The target is the PRC barrel domain of ribosome maturation factor RimM from Baumannia cicadellinicola subsp. Homalodisca coagulata: DGDYYWKDLIGCQVETINSYQLGKVIDLIETGSNDVMVVQANQQHSTKINELLIPFIYGQVIKNVDLATHIIKVDWDPEF

The starting binder is a 112-residue nanobody: EVQLVESGGGLVQAGGSLRLSCVASGIGADLEYMAWYRQPPGNERDWVATIQGRRPNYADSVKGRFTVSRDNAKNTLYLQMNSLEPEDTATYYCWDMRKKIWGQGTLVTVSS

Folding the sequences together gives this model.
Amino acid sequence: DGDYYWKDLIGCQVETINSYQLGKVIDLIETGSNDVMVVQANQQHSTKINELLIPFIYGQVIKNVDLATHIIKVDWDPEF
Amino acid sequence: EVQLVESGGGLVQAGGSLRLSCVASGIGADLEYMAWYRQPPGNERDWVATIQGRRPNYADSVKGRFTVSRDNAKNTLYLQMNSLEPEDTATYYCWDMRKKIWGQGTLVTVSS
Repeated sequence: DGDYYWKDLIGCQVETINSYQLGKVIDLIETGSNDVMVVQANQQHSTKINELLIPFIYGQVIKNVDLATHIIKVDWDPEF
Repeated sequence: EVQLVESGGGLVQAGGSLRLSCVASGIGADLEYMAWYRQPPGNERDWVATIQGRRPNYADSVKGRFTVSRDNAKNTLYLQMNSLEPEDTATYYCWDMRKKIWGQGTLVTVSS
């Protein structure tokens, strides 16, 4: 489906389609359209850019959500 | 407080180009976590692009045609739109993702 409760997404590990580990979902932000995942990055760049904000758009950005393994796969370029 | 003001929208023929601007002003204004969204007539807002750090991310429908950039000296976010198609017709909004602030929107109409 593509509908998930926030409580089920928080704590999931987020990785790219190439299995590069991005970090862990620590929060979500409502926008009035799609939600946005706040992902605590595995690598700290600065106090302003230590989180990745990834739109939760199933199909385009979110490629797979596996709640059994707590892994979310995304099509996202993490470079800063 | 921070305000966002978009400009540069207008009527353009298919295949044409437009550059949208989003000027951020006010105390605490910065362009660290910015996005472009668009709202086609009668539809919900759709994500277009995000820029955080050095590299933007794009929706599949605009990859290769749209480019996001920013000029921190002018506190301005840009969206360069090339090879425009009628389905790109929408009100375009810039969004400060961390401060949760939306601009007023600028209308782009692409005629066939």

The site spans target strands carrying V36, L53 and P55 and nearby loops, including the acidic, aromatic tail from D75 to F80. Numbering is sequential along each chain, with no antibody scheme. All structures and binding effects here are computed, not measured. Each variant is compared with its parent, the best design so far.

## Q52W and R55K

In CDR2, Q52 touches target L52 and L53 and hydrogen-bonds to the L53 backbone, while R55 forms salt bridges with target D77 and E79. Binding-wise, the double variant is predicted to be impaired. No reliable pose emerges, so neither mutation can be singled out. The starting design remains the parent.

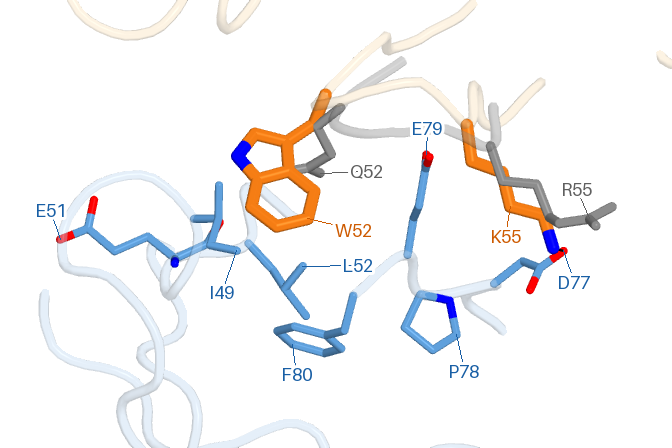
Q52W and R55K near target L52, D77 and E79, with old side chains gray, new ones orange and target residues blue. These views use one predicted model apiece and draw its polar contacts as dashes; the text follows the consensus of the predictions, so the two can differ.

## R98Y

R98 in CDR3 pairs with the charge of target E51 and rests against L53. The predicted affinity of R98Y comes out about even with the parent. Tyrosine only grazes both residues, which suggests that this salt bridge is dispensable.

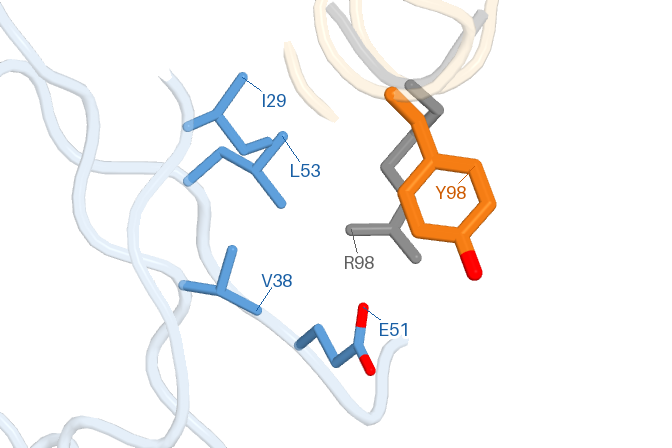
R98Y beside target E51 and L53.

## K100Y

K100 in CDR3 lies against target I29. Under K100Y, the modelled interaction is essentially unaffected. Tyrosine keeps the contact, so a ring apparently serves as well as lysine's hydrocarbon stem.

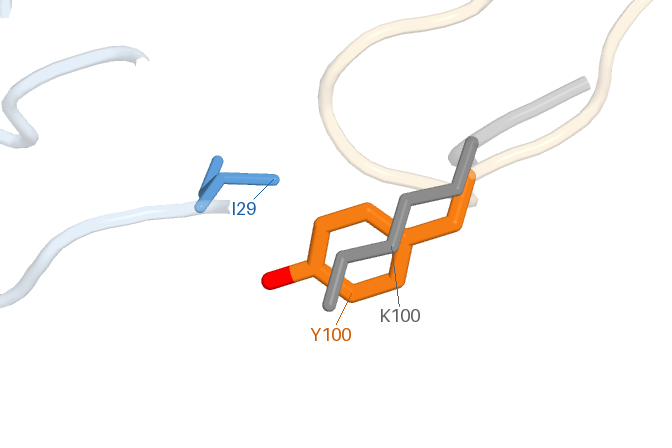
K100Y next to target I29.

## R55H and A59Q

Binder R55 bridges to target D77 and E79, and binder A59 brushes target Q60. R55H with A59Q is predicted to make the binder neither appreciably tighter nor looser. Histidine touches both acids without salt bridges and Q59 stays marginal, hinting that those charge pairs add little.

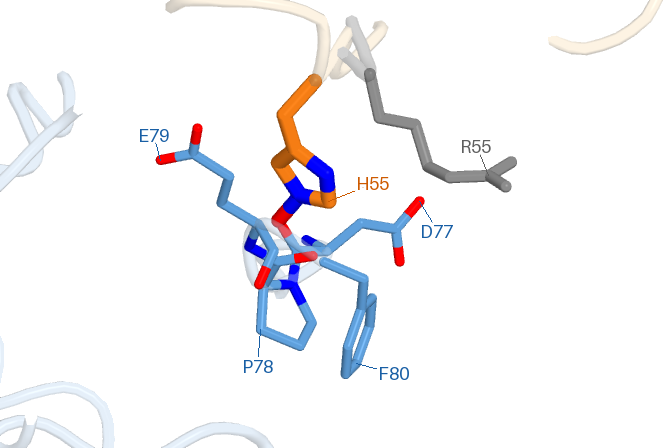
R55H by target residues D77 to F80.

## E32Y and T50L

E32 in CDR1 contacts target K48, and T50 in CDR2 contacts target W76. For E32Y with T50L, the computed strength of binding persists. Y32 meets target I49 instead, and L50 adds target P55. Framework contacts also shift, with Y37 trading target N34 for T31 and W47 losing target V61, so gains and losses may cancel.

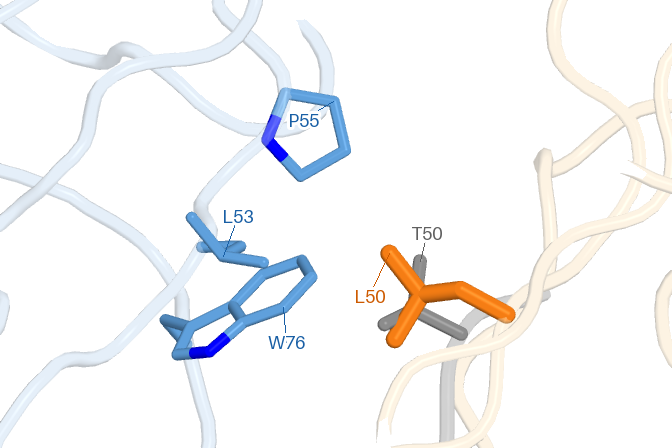
T50L among target L53, P55 and W76.

## T50Y

Binder T50, which touches target W76, now becomes tyrosine. With T50Y, predicted binding holds steady. The ring reaches target L53 and P55 as well, so there seems to be room here, though filling it brings no clear benefit.

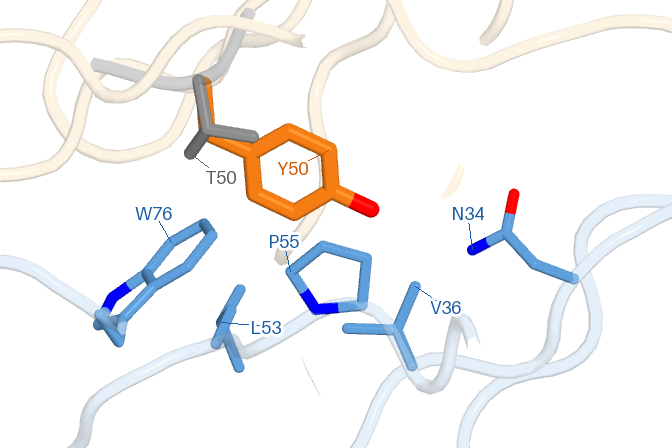
T50Y with target V36, L53, P55 and W76.

## G53P

G53 in CDR2 scarcely reaches target I49. Binding-wise, G53P is predicted to be about unchanged. Proline settles against that isoleucine, but the added nonpolar contact is perhaps too small to matter.

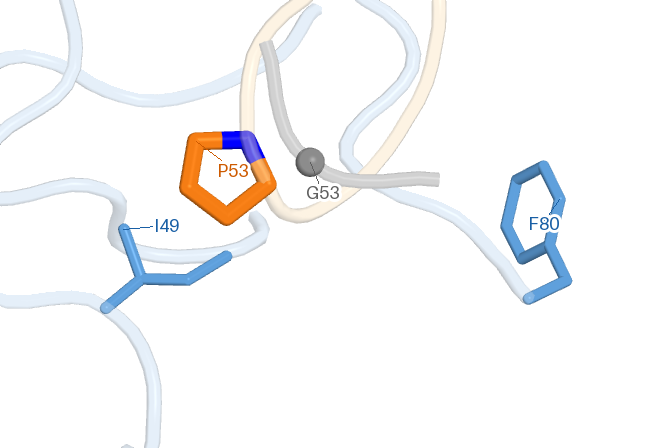
G53P near target I49 and F80.

## W95I

W95 in CDR3 covers target T31 and V36. The computed affinity of W95I comes out roughly level with the parent. Isoleucine keeps only T31, while binder W102 gains contact with that threonine and a hydrogen bond to its backbone, which may compensate.

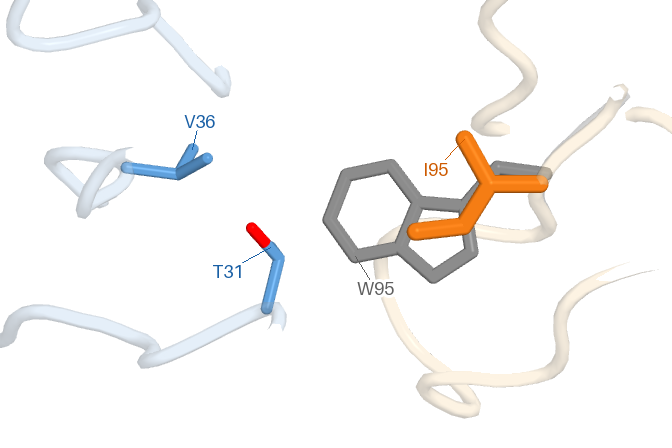
W95I beside target T31 and V36.

## G28S

G28 in CDR1 has no lasting contact with the target. Under G28S, the interaction is expected to be largely unaffected. Serine makes none either, which probably explains the indifference.

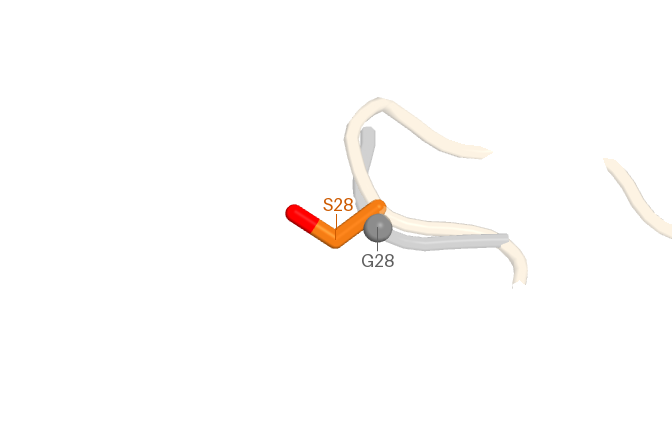
G28S, with no target residue close enough to draw.

## N57S and R98N

Binder N57 sits against target W76 and D77 and hydrogen-bonds to the D77 backbone, while binder R98 pairs with target E51. Together, N57S and R98N are predicted to give a far looser binder. The pose is too uncertain to read. Since R98Y is tolerated, I suspect the loss of N57, but this pair does not isolate it. The parent is still the starting design.

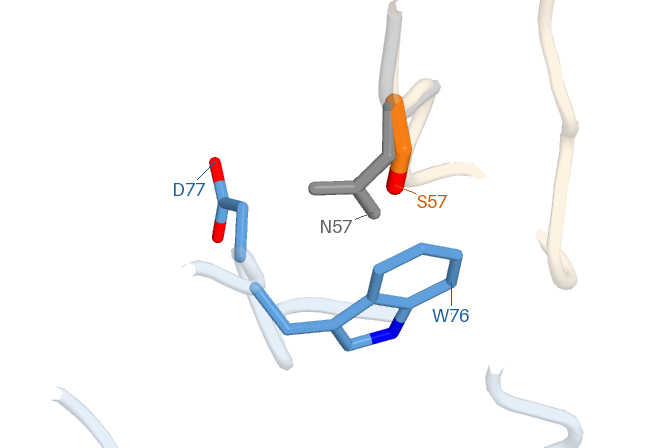
N57S laid onto the earlier design's pose, beside target W76 and D77.

## R54G

R54 in CDR2 leans on target F80. For R54G, the predicted strength of binding grows, and this variant becomes the parent. Glycine has no stable contact itself, but neighbouring R55 now touches target P78 and F80 and hydrogen-bonds to the E79 backbone. Less bulk or more backbone freedom plausibly lets the loop fit the target's tail more closely.

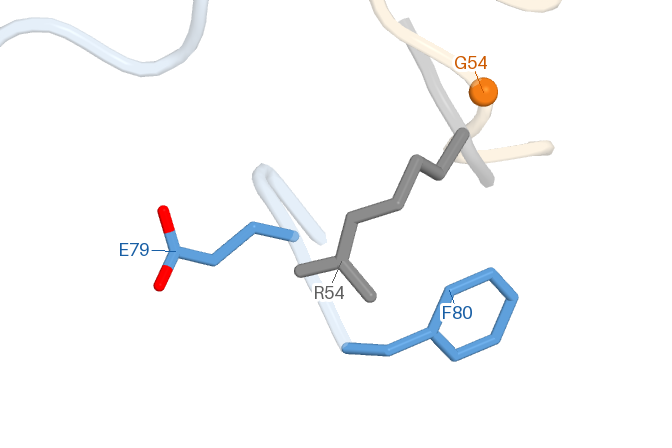
R54G near target E79 and F80.

## K99R

K99 in CDR3 does not consistently touch the target. With K99R, modelled binding stays about the same. Arginine keeps the charge and likewise finds no partner, and the mutation is not kept.

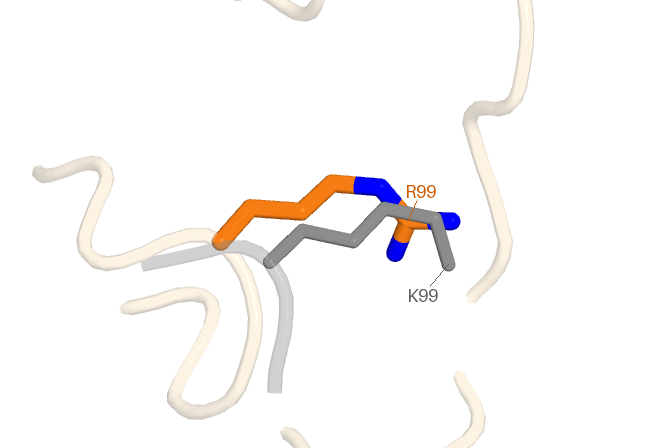
K99R, with no target residue within drawing range.

## P56I

P56 in CDR2 makes only glancing contact with target D77. Binding-wise, P56I is predicted to be impaired, and it is dropped. Isoleucine is just as peripheral, so the contacts do not explain the loss.

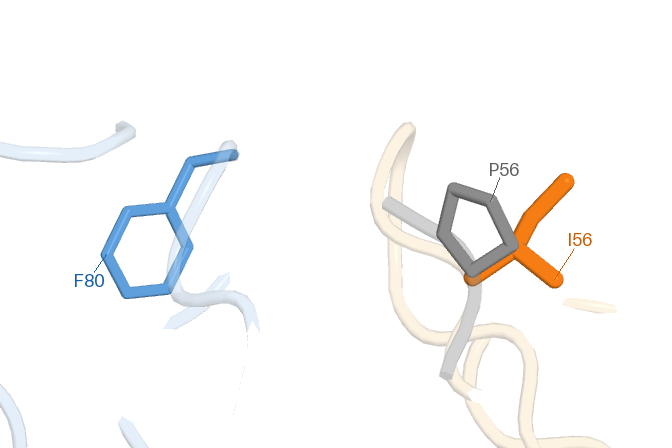
P56I with target F80.

## Q52L

Binder Q52 lies against target L53 and hydrogen-bonds to its backbone. The predicted affinity of Q52L comes out far behind the parent, and no dependable pose is found. Leucine is similar in size but its side chain cannot hydrogen-bond, so the amide is probably what matters. That also fits the earlier loss with the variant containing Q52W.

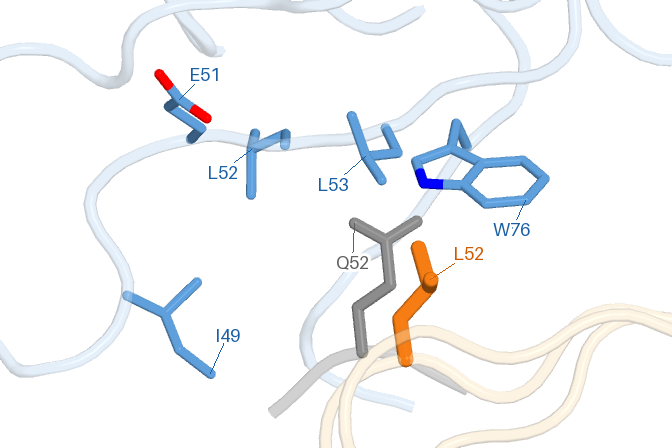
Q52L among target I49, L52, L53 and W76.

## M97T

M97 in CDR3 rests on target V36 and L53. Under M97T, the interaction is predicted to be favoured, and the mutation joins R54G in the parent. Threonine keeps both contacts. Binder Y37 gains target S33, binder W102 gains target T31 and binder R55 forms a salt bridge to target E79, although R55 loses target F80 and binder W95 loses target V36. The shorter side chain may let the surrounding surface seat better.

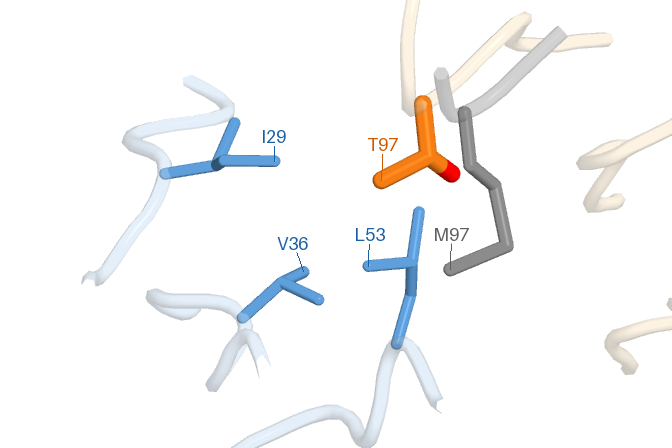
M97T beside target I29, V36 and L53.

## G53A and N57P

Binder G53 skims target I49 and E79, while binder N57 touches target W76 and bonds to the D77 backbone. G53A with N57P is expected to make a much looser binder, and the pair is dropped. A53 contacts target I49, and P57 keeps target W76 but loses D77. Proline cannot donate a hydrogen bond and G53P is tolerated, so N57P is the likelier cause, though it is not tested alone.

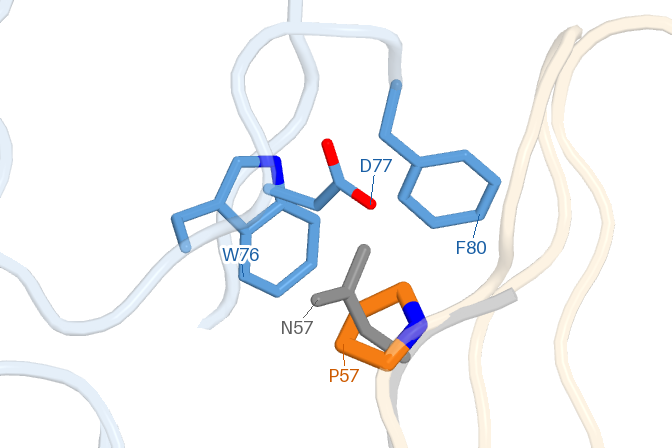
N57P near target W76, D77 and F80.

## R55K

In this parent, R55 forms salt bridges with target D77 and E79. For R55K, the computed strength of binding persists, and the parent stays. Lysine touches both acids but bridges only to D77. This tolerance points to Q52W as the trouble in the first variant, although the background differs.

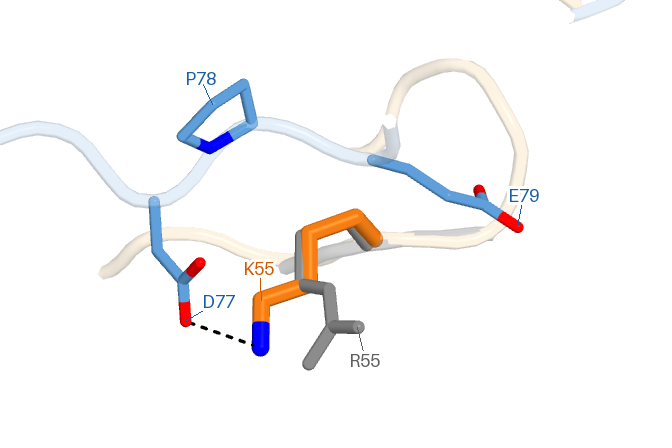
R55K beside target D77, P78 and E79.

## Y33Q

Y33 in CDR1 presses against target L53. With Y33Q, predicted binding weakens, so tyrosine stays. Glutamine still reaches that leucine, but a flexible polar side chain probably covers it less well than an aromatic ring.

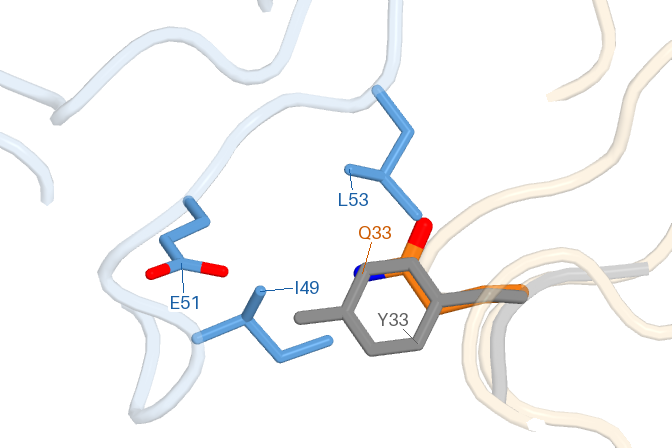
Y33Q with target I49, E51 and L53.

## R55N and P56R

Binder R55 pairs with target D77 and E79, while binder P56 has no persistent contact in this parent. Binding-wise, R55N with P56R is predicted to be greatly improved, and both are kept. N55 hydrogen-bonds to target W76 and to the backbones of D77 and E79, and touches F80. R56 only brushes the two acids. A short amide may suit the tail better than a long charged side chain, but R56 could contribute through charge or loop shape, so the credit belongs to the pair.

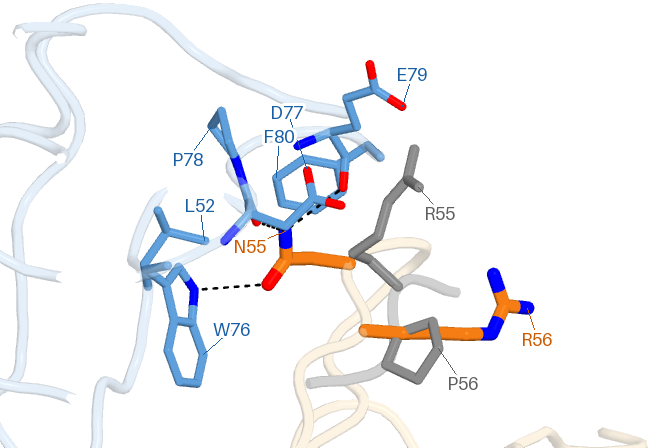
R55N and P56R by target L52 and residues W76 to F80.

## What this target wants

The best design carries R54G, R55N, P56R and M97T, and is predicted to bind far better than the start, with a confidently modelled interface: EVQLVESGGGLVQAGGSLRLSCVASGIGADLEYMAWYRQPPGNERDWVATIQGGNRNYADSVKGRFTVSRDNAKNTLYLQMNSLEPEDTATYYCWDTRKKIWGQGTLVTVSS

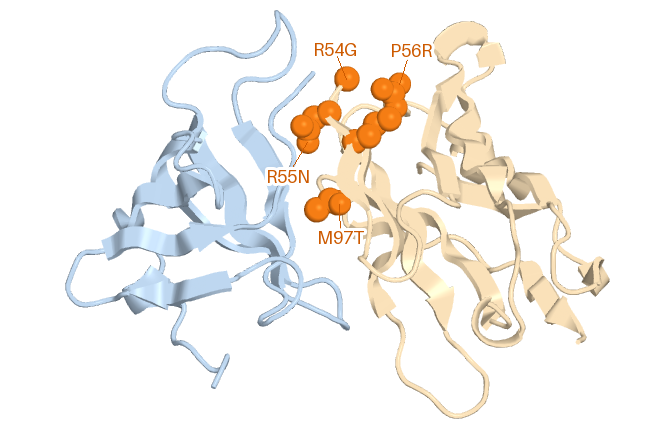
The final complex, with the target pale blue, the binder pale orange and side chains that differ from the start as orange spheres.

The predictions favour CDR2 amides that hydrogen-bond to the target's backbone: Q52 to target L53, N57 to target D77, and N55, introduced together with R56, to target D77 and E79. They also favour glycine over arginine at binder position 54. Around target L53, they prefer aromatic Y33 to glutamine and compact T97 to methionine. Framework W47 covers the hydrophobic patch around target P55 and W76, and framework Y37 bonds to target N34, though neither is mutated here.

Extra bulk at binder positions 50, 53 and 100 brings no clear predicted gain, and the salt bridges from 55 and 98 look replaceable despite the target's acidity. The changes to avoid, on these predictions, are hydrophobic replacements for Q52, isoleucine at 56, glutamine at 33 and, probably, removal of the N57 amide.